The target was mitochondrial succinate dehydrogenase assembly factor 2 from Rhabditomorpha. Its site was a largely helical surface on which charged and polar side chains lay among several hydrophobic ones.

Target sequence: MRFLSRECFDYPLLVCARLLYQSKKRGILENDILIGDFGDKYVNKMDRETLKAYDTLINGDIMEWDLYYYMSGKEEPPAEIANSSAFQLLKKFVDEREFAKTKNL

Starting nanobody (VHH): QVQLQESGGGLVQPGGSLRLSCAASGDVSSIKSIGWYRQSPGKQRELVATIFRDGNTFHVYSVKGRFTISRENAKNAWYLQMNSLKPEDTGVYYCHALLRNLPSSWGQGTQVTVSS

Backbone model:
Amino acid sequence: MRFLSRECFDYPLLVCARLLYQSKKRGILENDILIGDFGDKYVNKMDRETLKAYDTLINGDIMEWDLYYYMSGKEEPPAEIANSSAFQLLKKFVDEREFAKTKNL
Amino acid sequence: QVQLQESGGGLVQPGGSLRLSCAASGDVSSIKSIGWYRQSPGKQRELVATIFRDGNTFHVYSVKGRFTISRENAKNAWYLQMNSLKPEDTGVYYCHALLRNLPSSWGQGTQVTVSS
């Protein structure tokens, strides 16, 4: 079976495709864009453990506006979320975008 | 506040190796994870590898097996060992620290050029 990305080789191809879809269908425009763009850039580059952490993060019990506030730095997340490898990668992606806006680089 | 200083970049031939270093100072206890990013000319900065506080790591597929991120526990220093370098790895490499309750920090970057 060929995969959409070689990074999804350790995880079922359908899981990576599902997560890409779910990254873009968050239910608020801000997260459709931020999480969607993150997914486009990084989901196909994740290993098995990171994909599992990401699935838990975006499909867990976190209210969508709370996730936005955590990602944007407007509110500090609970320790469980803050220590998630997937959340940290997502937060780094938001920081990556903010750096491009403020440093003109 | 956390200050980051990269070093170890340079010119190397294809197939060669380099070891990048990132030294942190300031409120280093606030560091949640350290990442290495690279920026090739005309492209956006992209993540290469991350090491989390618990020691787990993430490497993007294109460098998996060739690059290894690591931490020197006693020195507040992090490394990116880069083996089997390719011309496509050319770029400015940046250290990034995700911090608890603080804005993230970036280093100034170190140039890596892979060319014959």

Numbering is sequential along each chain, and all swaps were in the binder. Initially, the binder's CDR loops mostly faced the target helix spanning S85 to F99, while its framework also reached target Y42 and K45. All structures and outcomes were computed by a structure prediction model, and none was measured in a laboratory.

## Candidate 1: S33D

In CDR1, S33, which hydrogen-bonded to target Q88, was swapped for aspartate. Predicted binding improved greatly, and this became the parent sequence, the basis for further swaps. D33 lay against target K92 in a salt bridge. The binder also shifted, pairing its K32 with target D95, though near the like-charged K91, and hydrogen-bonding its Y37 to target E96, while its R45 lost contact. Better charge matching along the helix probably explained the gain.

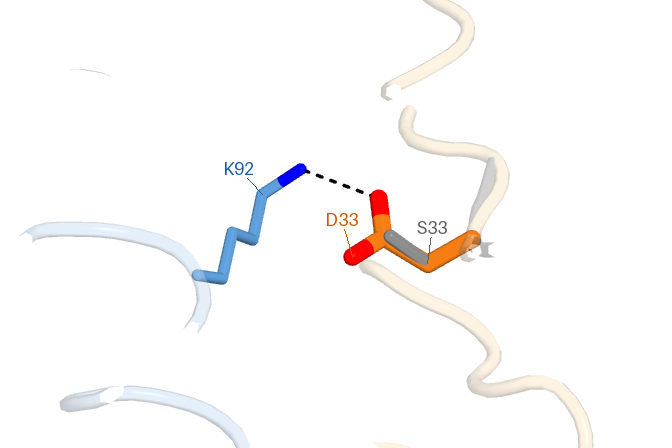
S33D beside target K92, overlaid in the new pose, with the old side chain gray, the new one orange and target residues blue. Only one of the repeated predictions is pictured each time, with dashes for its possible hydrogen bonds; the description keeps to bonds found in a majority of the models.

## Candidate 2: S104I

Isoleucine replaced S104, a CDR3 residue without stable target contact. The candidate scored far below the parent sequence. It could not be placed reliably on the target, a result the contacts did not explain.

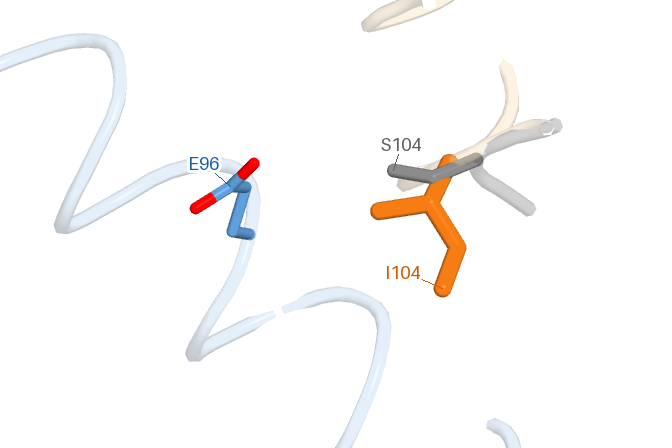
S104I overlaid on the parent pose, near target E96.

## Candidate 3: D33L and F58I

Leucine replaced D33, the partner of target K92, and isoleucine replaced CDR2 residue F58, which rested on target T50 and L89. The predicted loss was large, and no dependable binding orientation emerged. Removing the charge, the aromatic ring or both could have been responsible.

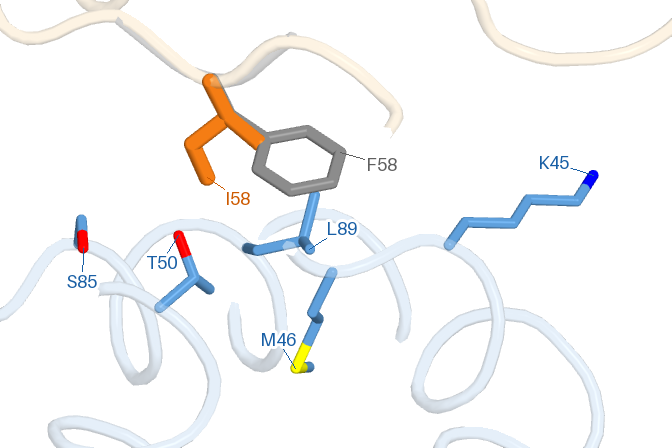
F58I overlaid on the parent pose, near target M46, T50 and L89.

## Candidate 4: F58L

Here F58, lying against target T50 and L89, was swapped alone for leucine. Predicted binding was sharply reduced, and the binder's placement became uncertain. Leucine is also hydrophobic, so the size or flat shape of the ring probably mattered.

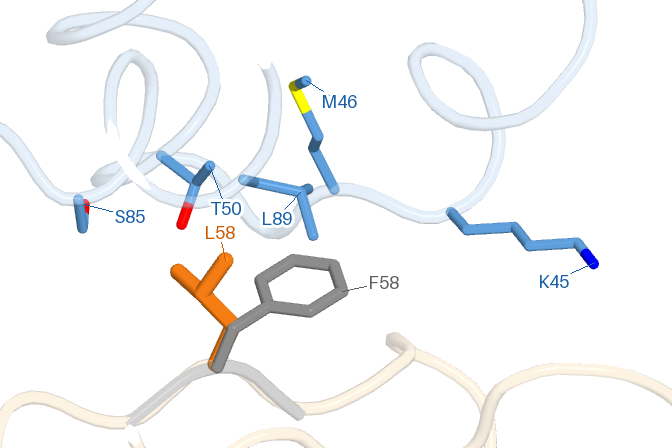
F58L in the parent pose, with target M46, T50 and L89.

## Candidate 5: F52Q

F52 in CDR2, which contacted target Q88, L89 and K92, became glutamine. The modelled interface deteriorated severely, leaving no trustworthy arrangement. A polar amide was probably a poor cover for the leucine and the hydrocarbon stems of its neighbours.

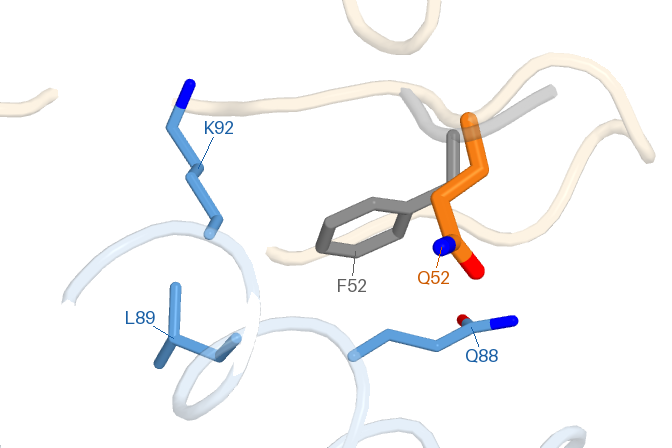
F52Q overlaid on the parent pose, facing target Q88, L89 and K92.

## Candidate 6: D33E

D33, salt-bridged to target K92, was lengthened to glutamate. This candidate was predicted to bind much worse. The bridge survived, but E33 approached the negatively charged target E96, and binder L98 lost contact with target D95. The extra methylene may have carried the charge far enough to cause repulsion.

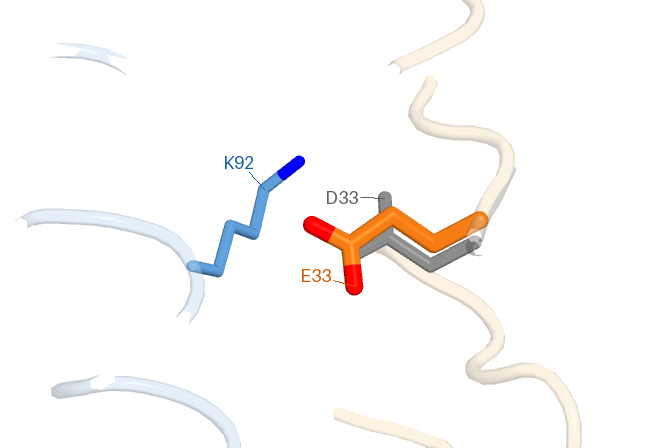
D33E beside target K92.

## Candidate 7: F52V

Valine took the place of F52 against target Q88, L89 and K92. A large predicted loss followed, with no well-defined complex. The short, branched side chain probably could not span the surface that the ring had covered.

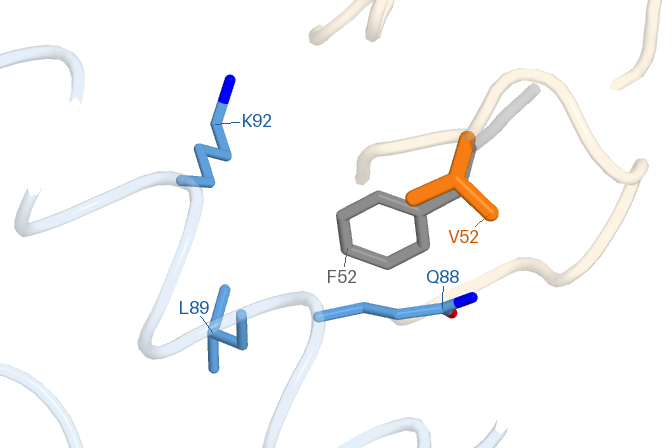
F52V in the parent pose, with target Q88, L89 and K92.

## Candidate 8: F52L

The same ring, contacting target Q88, L89 and K92, was swapped for leucine. The candidate scored far below the parent sequence and had no reliable placement. Together with the glutamine and valine results, this suggested a need for a broad aromatic face.

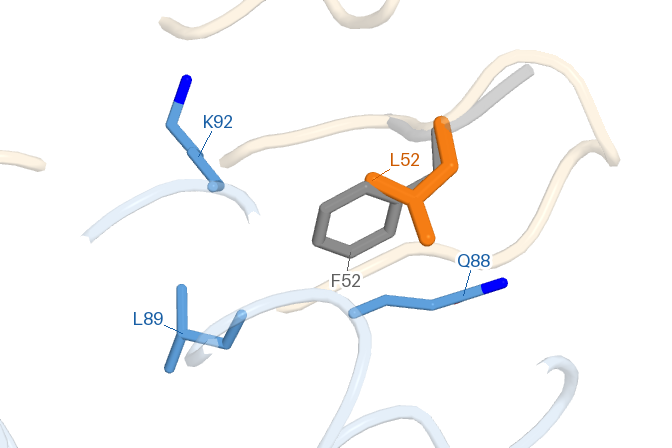
F52L superimposed on the parent pose, near target Q88, L89 and K92.

## Candidate 9: D33G

Glycine replaced D33, which paired with target K92. Predicted binding was greatly reduced, and the geometry of the complex became uncertain. Loss of the salt bridge was a likely cause, perhaps compounded by a more flexible loop.

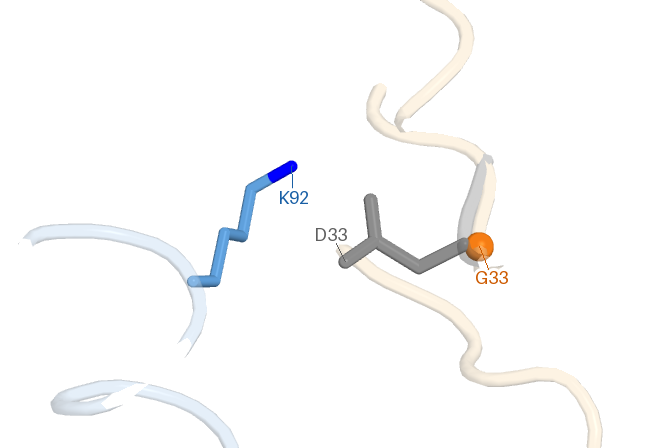
D33G overlaid on the parent pose, beside target K92.

## Candidate 10: N101S

N101 in CDR3, which only grazed target F99, became serine. Predicted binding was essentially unchanged, and the swap was not kept. S101 made similarly faint contact, suggesting a peripheral position. A new contact between binder Y61 and target F9 brought no evident benefit.

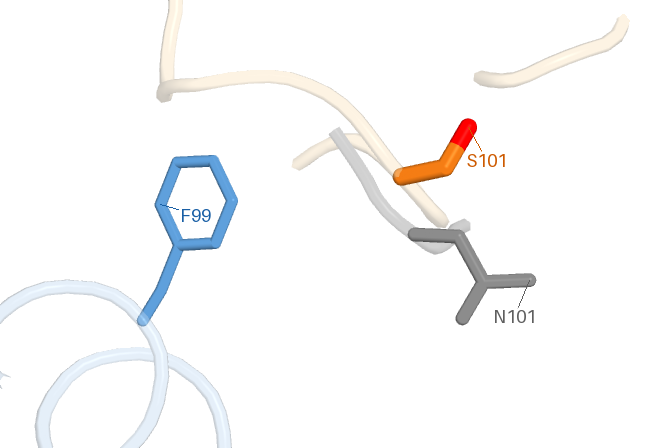
N101S near target F99.

## Candidate 11: D33S and N101G

D33, paired with target K92, reverted to serine, while N101, at the edge of target F99, became glycine. The modelled interface deteriorated markedly. The binder shifted and recovered several starting contacts, including the hydrogen bond from S33 to target Q88, but lost the salt bridges to target K92 and D95. This pattern pointed to the reversion, although the glycine's effect was not isolated.

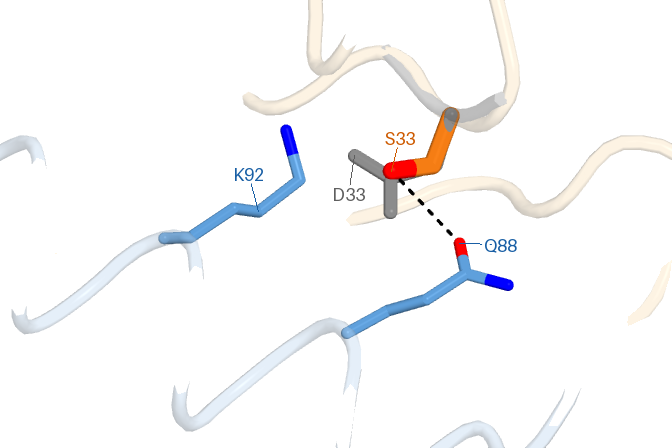
D33S with target Q88 and K92, the old binder overlaid on the new pose.

## Candidate 12: F58M and N101I

Methionine replaced F58, which touched target T50 and L89, and isoleucine replaced N101, which brushed target F99. The candidate was predicted to bind far worse and could not be positioned with confidence. Loss of the ring was a plausible cause given F58L, but N101I may have contributed.

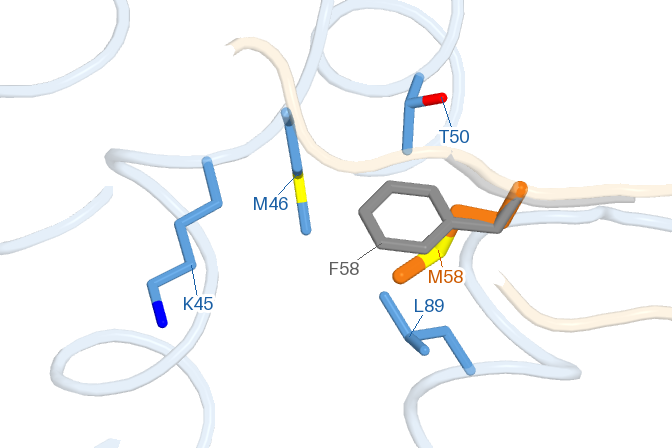
F58M in the parent pose, with target K45, M46, T50 and L89.

## Candidate 13: R53E

This swap reversed the charge of R53, a CDR2 residue with no persistent target contact. The result was a large predicted loss and an unresolved binding orientation. Direct contacts offered no explanation, though loop shape or overall charge may have been involved.

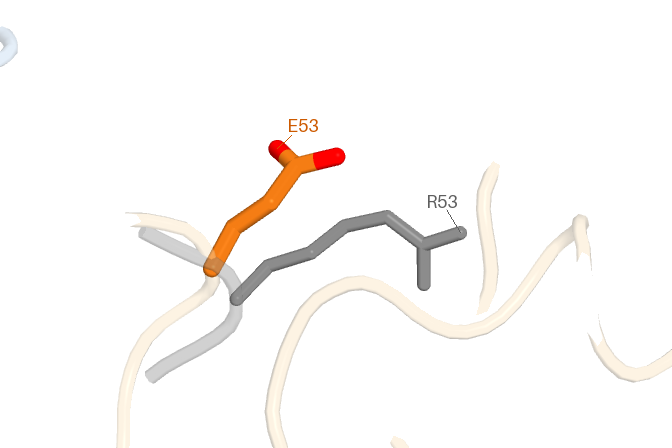
R53E, with no target residue close enough to be drawn.

## Candidate 14: D54N

D54 in CDR2, hydrogen-bonded to target Q88, became asparagine. Predicted binding improved, and the parent sequence now carried S33D and D54N. N54 kept that bond and added one to target N83. Unlike a carboxylate, an amide can both donate and accept hydrogen bonds, which probably suited these neutral polar partners.

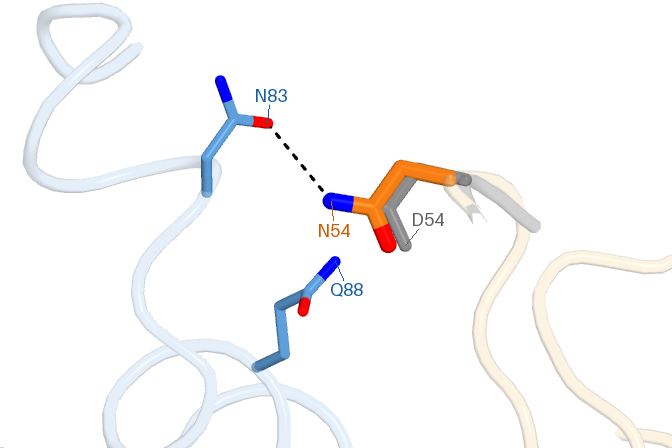
D54N beside target N83 and Q88.

## Candidate 15: F58E

Glutamate replaced F58, which in the new parent sequence lay against target M46, T50 and L89. Predicted binding was strongly reduced, and no credible arrangement was found. A charged group was probably costly to bury on this largely nonpolar patch, in addition to the loss of the ring.

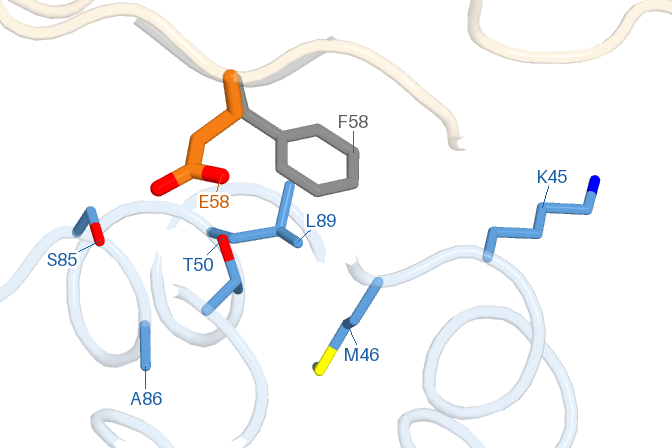
F58E superimposed on the parent pose, near target M46, T50 and L89.

## Candidate 16: L98R

L98 in CDR3, in contact with target K92 and D95, was swapped for arginine. The candidate scored about level with the parent sequence and was not carried forward. R98 formed a salt bridge with target D95 but sat close to the positive K92. That repulsion may have offset the bridge, along with the lost contacts from binder F52 to target L89 and binder H96 to target E96.

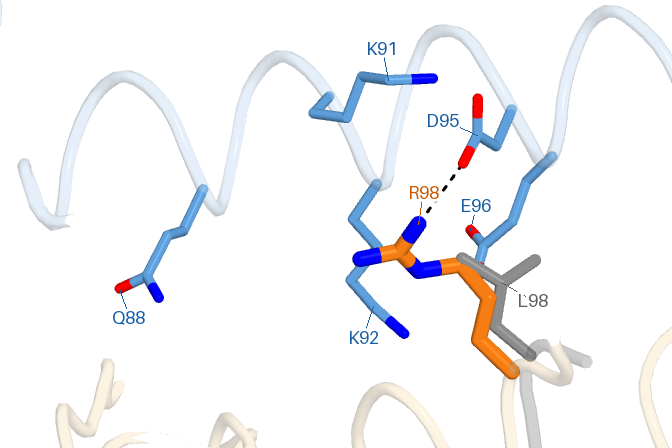
L98R among target Q88, K91, K92, D95 and E96.

## Candidate 17: F52L

Leucine was tried in place of F52 with N54 now present; the ring still contacted target Q88, L89 and K92. The predicted loss was again large, with no dependable placement. The added hydrogen bond nearby apparently could not compensate for the missing ring.

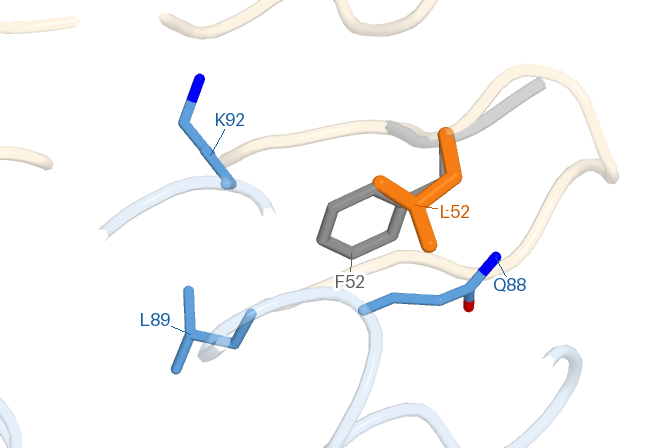
F52L overlaid on the parent pose, beside target Q88, L89 and K92.

## Candidate 18: S104Q

S104, now in marginal contact with target F99, became glutamine. Predicted binding was effectively unchanged, so serine was retained. Q104 only skimmed target E96, and its extra length seemed to add little.

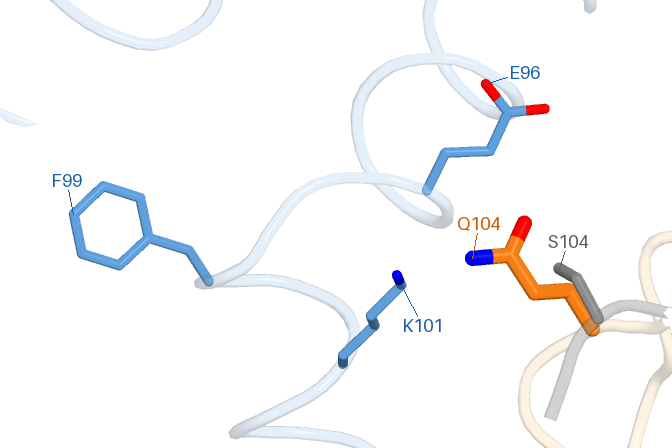
S104Q near target E96, F99 and K101.

## Candidate 19: K32R and S104I

Arginine replaced K32 in CDR1, which paired with target D95 near K91, and isoleucine replaced S104 at the fringe of target F99. The modelled interface improved, and both swaps were kept. R32 retained the salt bridge and the like-charged neighbour, while I104 settled against target E96 and F99. Binder Y61 and L102 gained packing with target K45 and D95, respectively, and binder P103 left target F99.

Added nonpolar contact may have helped, but neither swap could be credited alone. S104I had caused a large predicted loss in candidate 2, so its effect appeared to depend on R32, N54 or both.

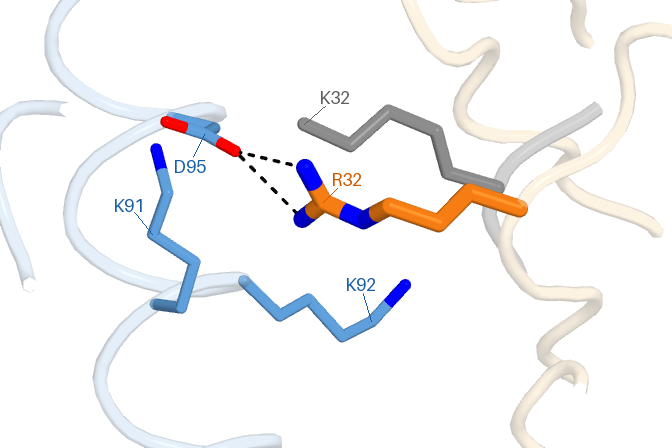
K32R beside target K91, K92 and D95.

## The resulting design and the target's preferences

Candidate 19 was the best overall. It carried K32R, S33D, D54N and I104 in place of S104, scored far above the starting nanobody and had a confidently modelled interface.

Final sequence: QVQLQESGGGLVQPGGSLRLSCAASGDVSSIRDIGWYRQSPGKQRELVATIFRNGNTFHVYSVKGRFTISRENAKNAWYLQMNSLKPEDTGVYYCHALLRNLPISWGQGTQVTVSS

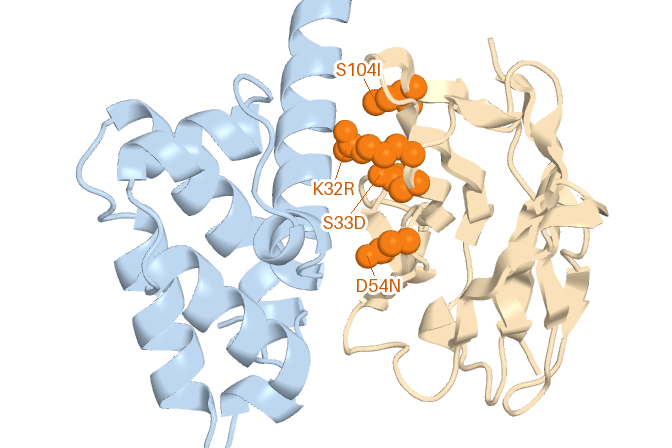
The final complex, with the target pale blue, the binder pale orange and side chains differing from the start as orange spheres.

The predictions favored a binder with two aromatic anchors: F52 against target Q88, L89 and K92, and F58 against target M46, T50 and L89. Around these, they favored a short acid at binder position 33 for target K92 and a neutral amide at 54 for target N83 and Q88. Arginine at 32, paired with target D95, and isoleucine at 104, against target E96 and F99, were favored together when N54 was present. The binder's framework extended the modelled interface with salt bridges from E46 to target K45 and from K64 to target D47.

Binder swaps L98R, N101S and S104Q were tolerated without predicted gain. The predictions argued against replacing either ring with an aliphatic or polar side chain, removing or lengthening the acid at 33, reversing the charge at 53, and introducing I104 without its accompanying swaps.